# Fitting a nanobody to a Vibrio DUF2384 protein

The target is a DUF2384 domain-containing protein from Vibrio. Its site combines a helical surface, bearing tyrosines and an arginine, with a neighboring loop.

Target sequence: MDKTKQNATELLTQWGASAAQIESIFHLDSDDSLQTRVNLLFSISDCLHLLYRDENTRNRYMLAKNNGPYFEGRKPLEIIASGKMEDLTEVHARIRMMVCI

Starting nanobody: QVQLVESGGGLVQAGGSLRLACIASGRTSGIHNMAWFRQAPGKEREFVAAITLSSGSAYYGESVKGRFTISRDNAKNTVYLQMNRLKPEDTAVYFCAAMLPRLFVLEDEVFYDFWGQGTQVTVSS

Predicted starting complex, target first:
């Protein structure tokens, strides 16, 4: 299993991320955070596979307005496009909690 | 399994009102969100309104905000759409939809698990 920046970029494109959003998500000051971001993005993808059987639904989730707690009408993709590790981490945690129901 | 049955559609003059109802039956205890969508001839299906059954929180499409009100009666497993100040542009088949998972993506039809057959609303000028 090769969780690379290239493969994560393809994943983000499938979710509907713009080139600018992808650049923001991978805006890194050090190598230490790149693999962590990649791992979190693929962990989100894994959670979506458990939640939705339909690929079209999975690919639309991150770009769709989410009215749940924390999201408050924002699109998850727009939140993670801040480039902040805390935003990516929190979005991941919120989606992962849905797997437990 | 959940079945949804819409009622209350019909012909109405512009400026008038209609109240749609959607009655859910079957294994309804798992439904968390219900919504109305509409489809005019030759157009894509459009989000109208949604309601979270536990809290009663309501969400509206921009074209109907301020004119339509979604509400619920959990004892009757029914959701209502009060449509006021109707315009010819509101002419469409109105569909009720329900979402079983505890999900908050309310405005996108692909996330809704169950659908009614639809009820026609026609607004004449």
């Amino acid at each position: 299993m090769d969780k690379t920046k290239q493969n994560a970029t393809e994943l983000l494109t499938q979710w509907g991320a713009s080139a600018a959003q992808i650049e923001s998500i991978f805006h890194l000051d050090s190598d230490d955070s790149l693999q962590t971001r990649v791992n979190l993005l693929f962990s989100i993808s894994d959670c979506l596979h458990l939640l939705y059987r339909d690929e079209n639904t999975r690919n639309r989730y991150m770009l769709a307005k989410n009215n749940g707690p924390y999201f408050e009408g924002r699109k998850p993709l727009e939140i993670i496009a801040s480039g902040k590790m805390e935003d990516l981490t929190e979005v991941h945690a919120r989606i992962r909690m849905m797997v437990c129901i | 399994q959940v079945q949804l049955v819409e009622s209350g559609g019909g012909l109405v003059q512009a400026g008038g009102s209609l109240r749609l109802a959607c009655i859910a039956s079957g294994r309804t205890s798992g439904i968390h969100n219900m919504a109305w969508f509409r489809q005019a001839p030759g157009k894509e299906r459009e989000f109208v309104a949604a309601i979270t059954l536990s809290s009663g929180s309501a969400y509206y499409g921009e074209s109907v905000k301020g004119r339509f009100t979604i509400s619920r009666d959990n004892a009757k497993n029914t959701v209502y759409l009060q449509m006021n100040r109707l315009k010819p542009e509101d002419t469409a088949v109105y569909f009720c939809a329900a979402m079983l998972p505890r999900l908050f993506v309310l405005e996108d039809e692909v996330f809704y698990d169950f659908w009614g057959q639809g009820t026609q609303v026609t607004v004449s000028s």

Numbering runs sequentially along each chain, with no antibody scheme. Every structure here is a computed model, and every outcome is predicted from such models rather than measured.

The starting nanobody engages mainly through its CDR3 loop, which lies across target Y52, R60 and Y61 and reaches the target loop at N67 to P69. Binder Y59, in CDR2, also meets target N67.

## L106F + V110Y

In which direction does L106F + V110Y shift affinity? Downward, the prediction says, so the starting design stays.

Both CDR3 positions gain contact: F106 settles against target N67, and Y110 keeps target R60 while hydrogen bonding to N56. But binder V105 loses target Y61, and binder F111 loses both Y52 and Y61, as each picks up target A64. Those losses may outweigh the local gains.

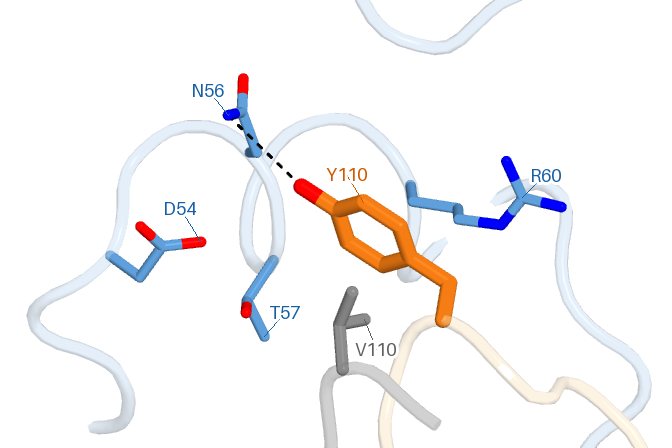
V110Y beside target N56, T57 and R60, with the old side chain gray, the new one orange and target residues blue. The close-ups each come from a single predicted structure, whose polar contacts are dashed; the discussion ignores those that don't recur across predictions.

## F111N

Does F111N make a better or a worse binder? A far worse one, by prediction, and it is dropped.

In CDR3, F111 rests against target Y52, T57 and Y61. With asparagine there, the nanobody has no reliable modeled placement. A small polar amide probably cannot replace a broad nonpolar ring against those tyrosines.

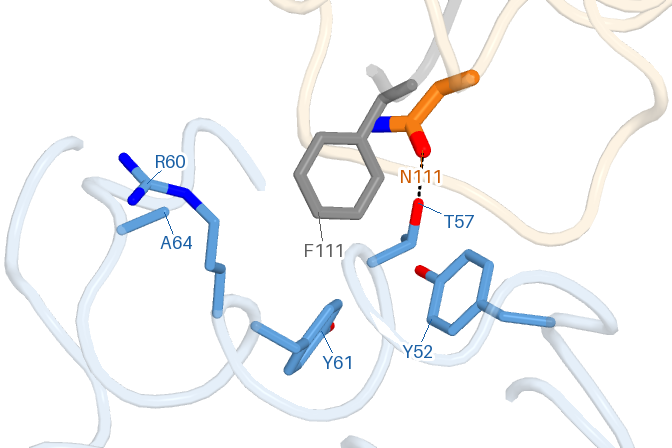
F111N with target Y52, T57 and Y61.

## V105T + F111D

Is V105T + F111D enhancing, neutral or detrimental? Strongly detrimental to predicted affinity, so neither swap stays.

Both original CDR3 side chains lean on target Y61, and the variant finds no convincing fit. Burying a hydroxyl and a charge there is likely costly, though their effects cannot be separated.

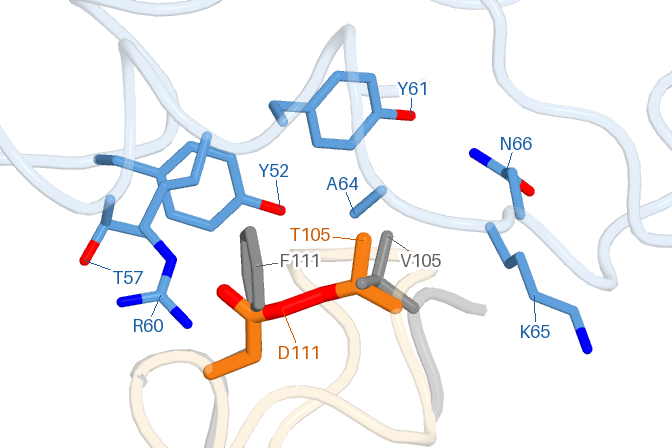
V105T + F111D laid onto the earlier design's pose, near target Y52, Y61 and A64.

## L103Q + V110Y

Does L103Q + V110Y leave the nanobody binding better or worse? Better, as computed, and it becomes the best design so far.

In CDR3, L103 touches target Y52 and M98; glutamine gives up M98 but keeps Y52 and hydrogen bonds to it. Y110 lies against target R60, as valine does. An amide suits a tyrosine's hydroxyl, and a ring suits arginine's flat charged group, so either swap could be helping.

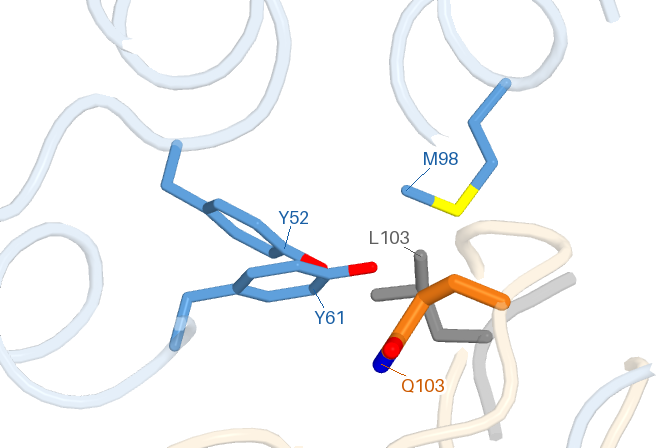
L103Q among target Y52, Y61 and M98.

## L106F + D108L

Does L106F + D108L weaken or strengthen the grip? It greatly weakens the predicted grip and is set aside.

Beforehand, binder L106 touches target N67, and D108, also in CDR3, forms a salt bridge with target R60. Afterward, no trustworthy complex emerges. Added bulk, lost charge or their combination could be responsible.

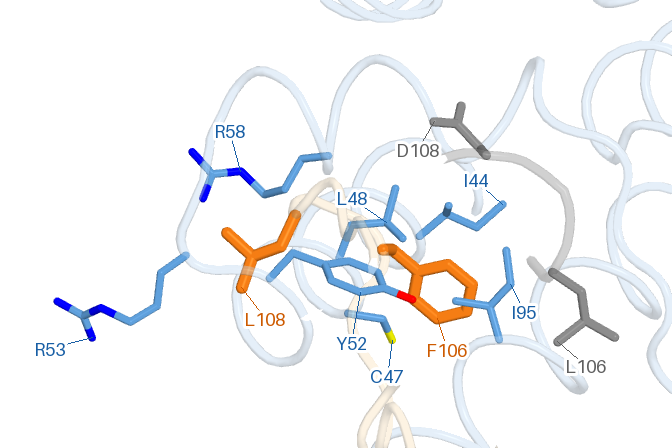
L106F + D108L laid onto the earlier design's pose, with target L48, Y52, R53 and R58.

## V105S + L106H

Which way does affinity move with V105S + L106H? Sharply downward in the prediction, so the pair is discarded.

V105 sits against target Y61 and L106 against target N67. With both made polar, the model cannot place the nanobody with any certainty, perhaps because this stretch needs nonpolar surface to seat itself.

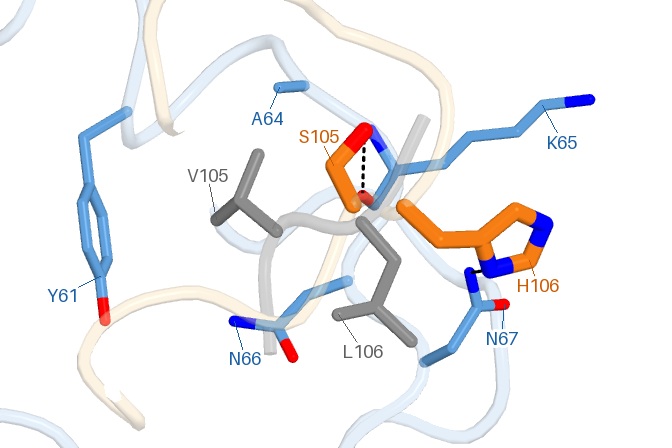
V105S + L106H near target Y61, N66 and N67.

## Y110E + F111W

Would you expect a better or a worse binder from Y110E + F111W? A much worse one is predicted, and neither swap is kept.

Y110 covers target R60, while F111 nestles among target Y52, T57, R60 and Y61. Glutamate could in principle pair with arginine, and tryptophan remains aromatic, yet no dependable arrangement appears. The larger ring may fit poorly, or the tyrosine may be missed.

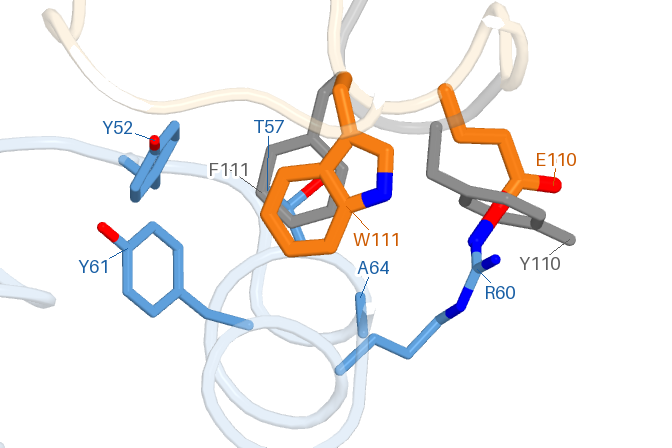
Y110E + F111W with target Y52, R60 and Y61.

## F104L + F111A

How would you classify F104L + F111A: enhancing, neutral or detrimental? Severely detrimental to modeled binding, so it goes no further.

In CDR3, F104 lies along target N67, G68 and P69, with a main-chain hydrogen bond to N67. Shrinking it together with F111 removes rings from both the loop and helical parts of the site, which plausibly explains why the variant has no well-defined position.

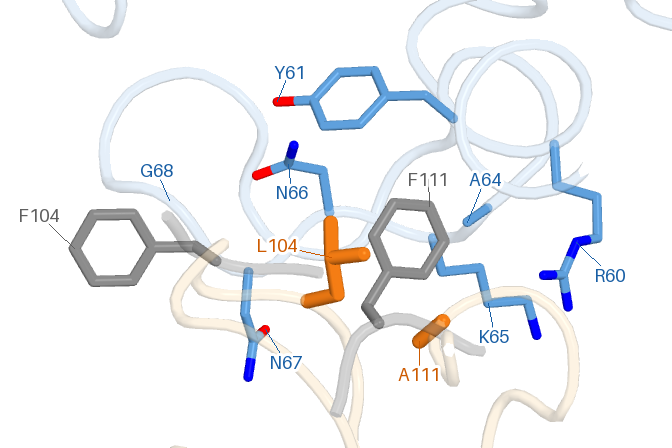
F104L + F111A with target R60, Y61, N67 and G68.

## P101K + F104Y

Does P101K + F104Y bind better or worse than the best design so far? Better, by prediction, and both swaps carry forward.

In CDR3, P101 makes no lasting contact, whereas lysine hydrogen bonds to the backbone of target L51 and rests on Y52. Y104 keeps the phenylalanine's contacts and adds target M98. Binder Q103 stops packing against target Y52, and binder L106 leaves target N67. The wider reach seems to compensate, though neither swap can claim the gain alone.

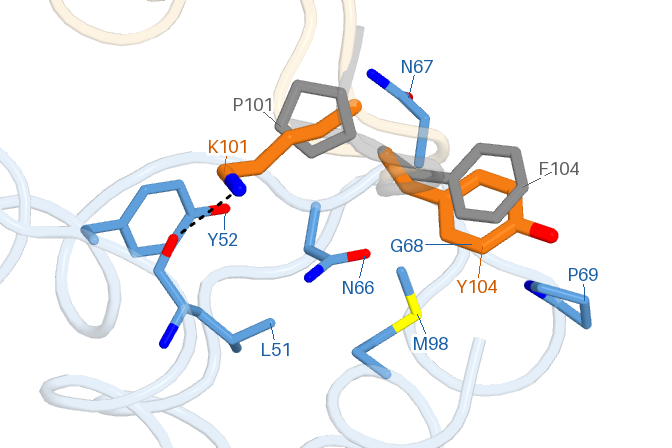
P101K + F104Y with target L51, Y52, P69 and M98.

## Y59W

Does Y59W tighten or loosen the hold? Neither; the predicted hold is essentially unchanged, and tyrosine stays.

Either ring at this CDR2 position meets target N67. Binder L106 regains N67, and binder E107 adds a salt bridge to target K65 and a hydrogen bond to N67, while binder Y110 loses a backbone hydrogen bond with target T57. Extra contacts need not bring a net gain.

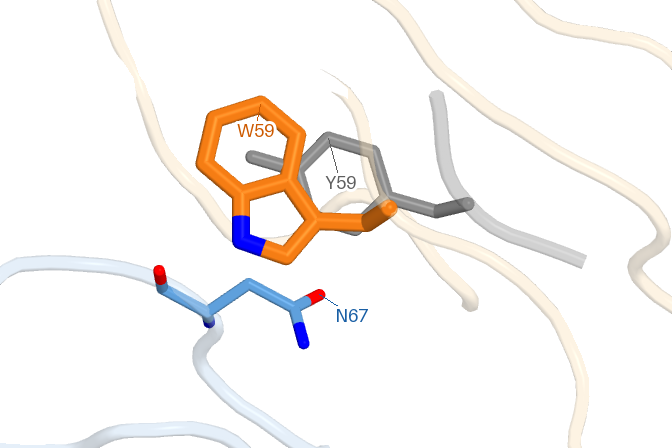
Y59W beside target N67.

## Y110G

Where does Y110G send affinity? Downward, as computed, so Y110 remains.

The tyrosine lies against target N56 and R60 and has a backbone hydrogen bond with T57. Glycine only grazes T57 and R60, and binder Y104 also slips off target M98. This lone swap suggests that the side chain earns its place, through packing or by making the loop less flexible than glycine would.

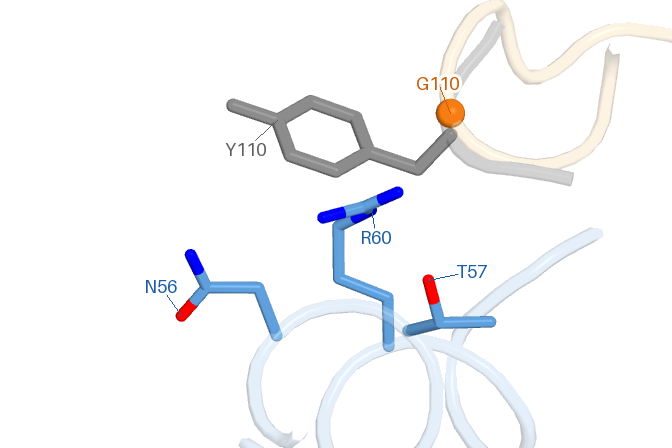
Y110G with target N56, T57 and R60.

## Y104E + V105E

Is the binder better or worse with Y104E + V105E? Far worse in the prediction, and the pair is rejected.

Y104 spans the target loop and M98, and V105 touches target Y61. The glutamates yield no credible bound structure. Adjacent negative charges probably repel each other and resist shedding water against these uncharged surfaces.

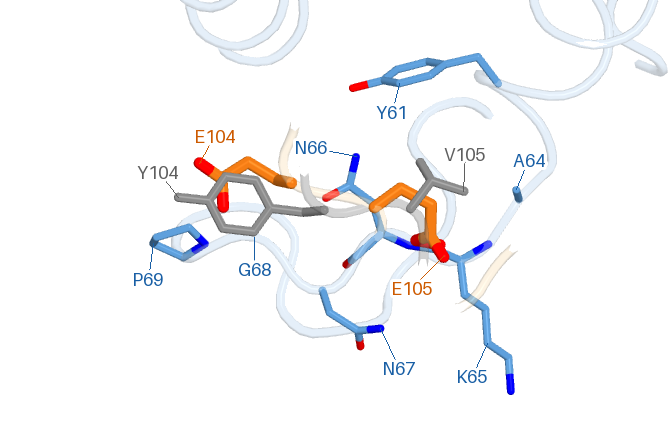
Y104E + V105E with target Y61, N67, G68 and P69.

## K101N + Y110H

Does K101N + Y110H enhance affinity, harm it or leave it alone? It harms predicted affinity and is not adopted.

The shorter N101 loses the hydrogen bond to target L51 and scarcely reaches Y52. H110 hydrogen bonds to target R60 but gives up N56 and T57. Target M98 trades binder Y104 for Q103. Reduced reach at either swapped position could explain the decline.

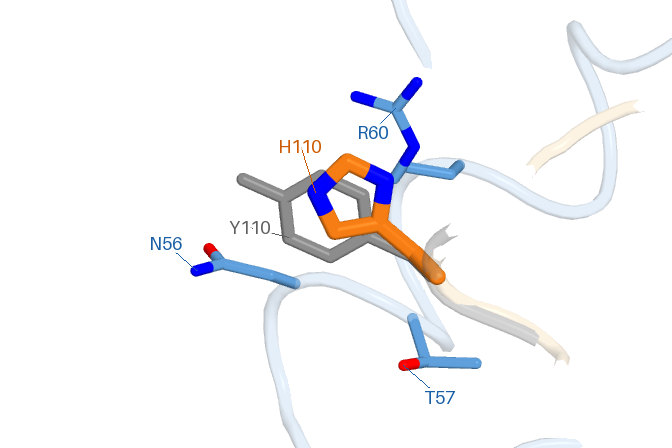
Y110H with target N56, T57 and R60.

## Y59N + F111W

Is binding better or worse after Y59N + F111W? Much worse, as modeled, so the best design so far stands.

Binder N59 still meets target N67. W111 holds target T57 and Y61 but loses Y52 and R60, and binder Y110 exchanges its bond to target T57 for one to D54. New contacts from binder L106 and E107 to target N67 do not rescue the variant. Both variants carrying W111 fare badly, hinting that ring shape matters, although neither isolates it.

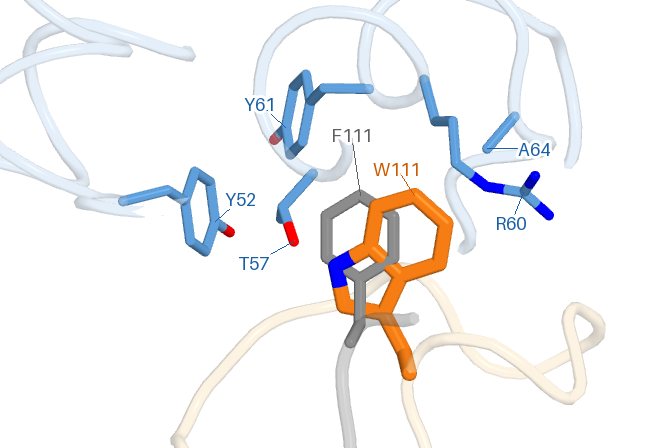
F111W among target Y52, T57, R60 and Y61.

## D108L

Does D108L weaken or strengthen the grip? It strengthens the predicted grip, giving a new best design so far.

The salt bridge to target R60 disappears, and leucine rests on target A64, a small nonpolar partner. Binder Q103 gains a hydrogen bond to target Y61 and packing against Y61 and M98, while binder Y104 releases target N67 and V105 leaves target Y61. CDR3 apparently reseats in a way worth more than the salt bridge. The earlier failure of L106F + D108L may therefore reflect F106, the pairing or the different surrounding sequence.

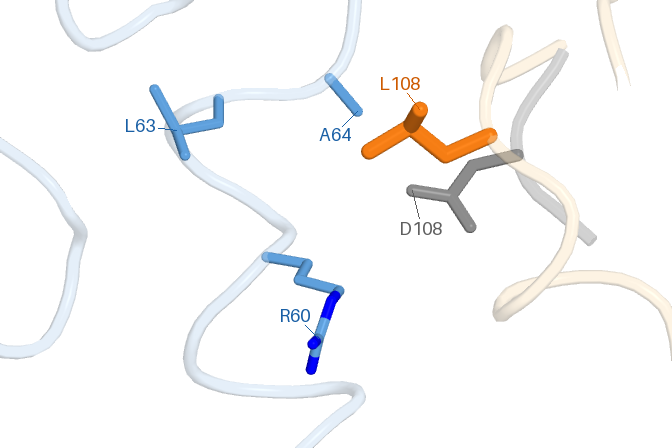
D108L with target R60, L63 and A64.

## L106V + L108V

In which direction does L106V + L108V push affinity? Steeply downward, by prediction, so both leucines stay.

Binder L106 now lies on target Y61 and N66, whereas valine merely brushes the target loop. V108 keeps target A64 and adds R60, but binder Q103 loses its hydrogen bonds to target Y52 and Y61. Shorter, beta-branched side chains may seat CDR3 differently despite being nonpolar too.

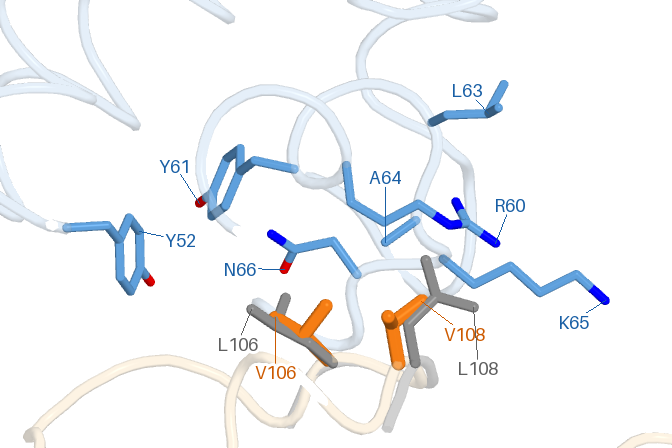
L106V + L108V with target R60, Y61, A64 and N66.

## K101S + E107D

Does K101S + E107D produce a better or a worse binder? A far worse one is predicted, and it is not retained.

Serine loses the lysine's hold on target L51 and Y52. In CDR3, E107 pairs backbones with target K65 and hydrogen bonds to N67, while aspartate only skims A64 and K65. The nanobody shifts, restoring older contacts at Y104 and V105 but pulling Q103 off target Y61 and M98. Length probably matters at one or both swapped positions.

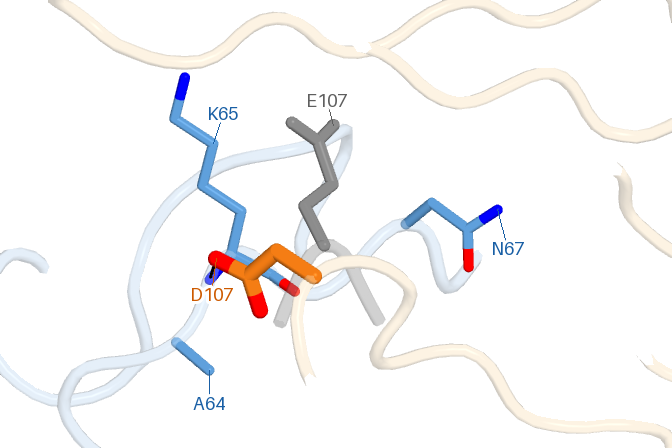
E107D with target A64, K65 and N67.

## What the target wants from a binder

The best design overall carries P101K + L103Q + F104Y + D108L + V110Y and is predicted to bind far better than the start, with a confidently modeled interface.

Final nanobody: QVQLVESGGGLVQAGGSLRLACIASGRTSGIHNMAWFRQAPGKEREFVAAITLSSGSAYYGESVKGRFTISRDNAKNTVYLQMNRLKPEDTAVYFCAAMLKRQYVLELEYFYDFWGQGTQVTVSS

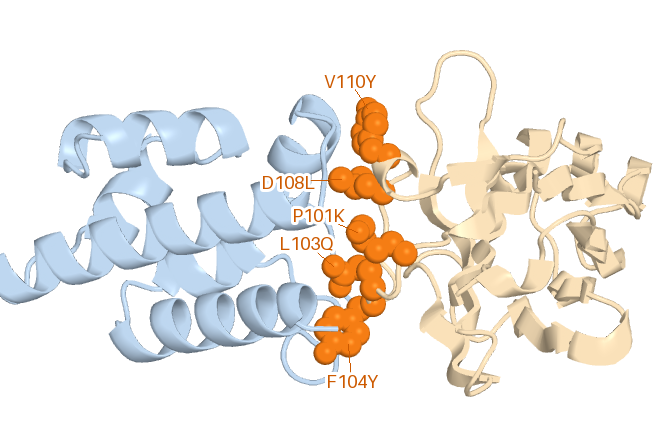
The final complex, with the target pale blue, the binder pale orange and side chains that differ from the start as orange spheres.

The predictions favor an interface carried by CDR3. On the helical side, they favor phenylalanine at binder 111 against target Y52 and Y61, tyrosine at 110 over target R60, and leucine rather than aspartate at 108, beside target A64. Single swaps support each choice.

Combined swaps suggest the rest: a long lysine at 101 reaching the backbone of target L51, glutamine at 103 bonding to both target tyrosines, and tyrosine at 104 over target G68, P69 and M98. Nonpolar V105 and L106, followed by E107, line the target loop, partly through backbone hydrogen bonds. In CDR2, position 59 accepts tyrosine or tryptophan.

The predictions disfavor replacing F111, stripping the side chain from 110, and combinations that make 105 polar or shorten 101 or 106. Above all, they favor swaps that suit the whole loop, since a new contact at one position can come with losses at another.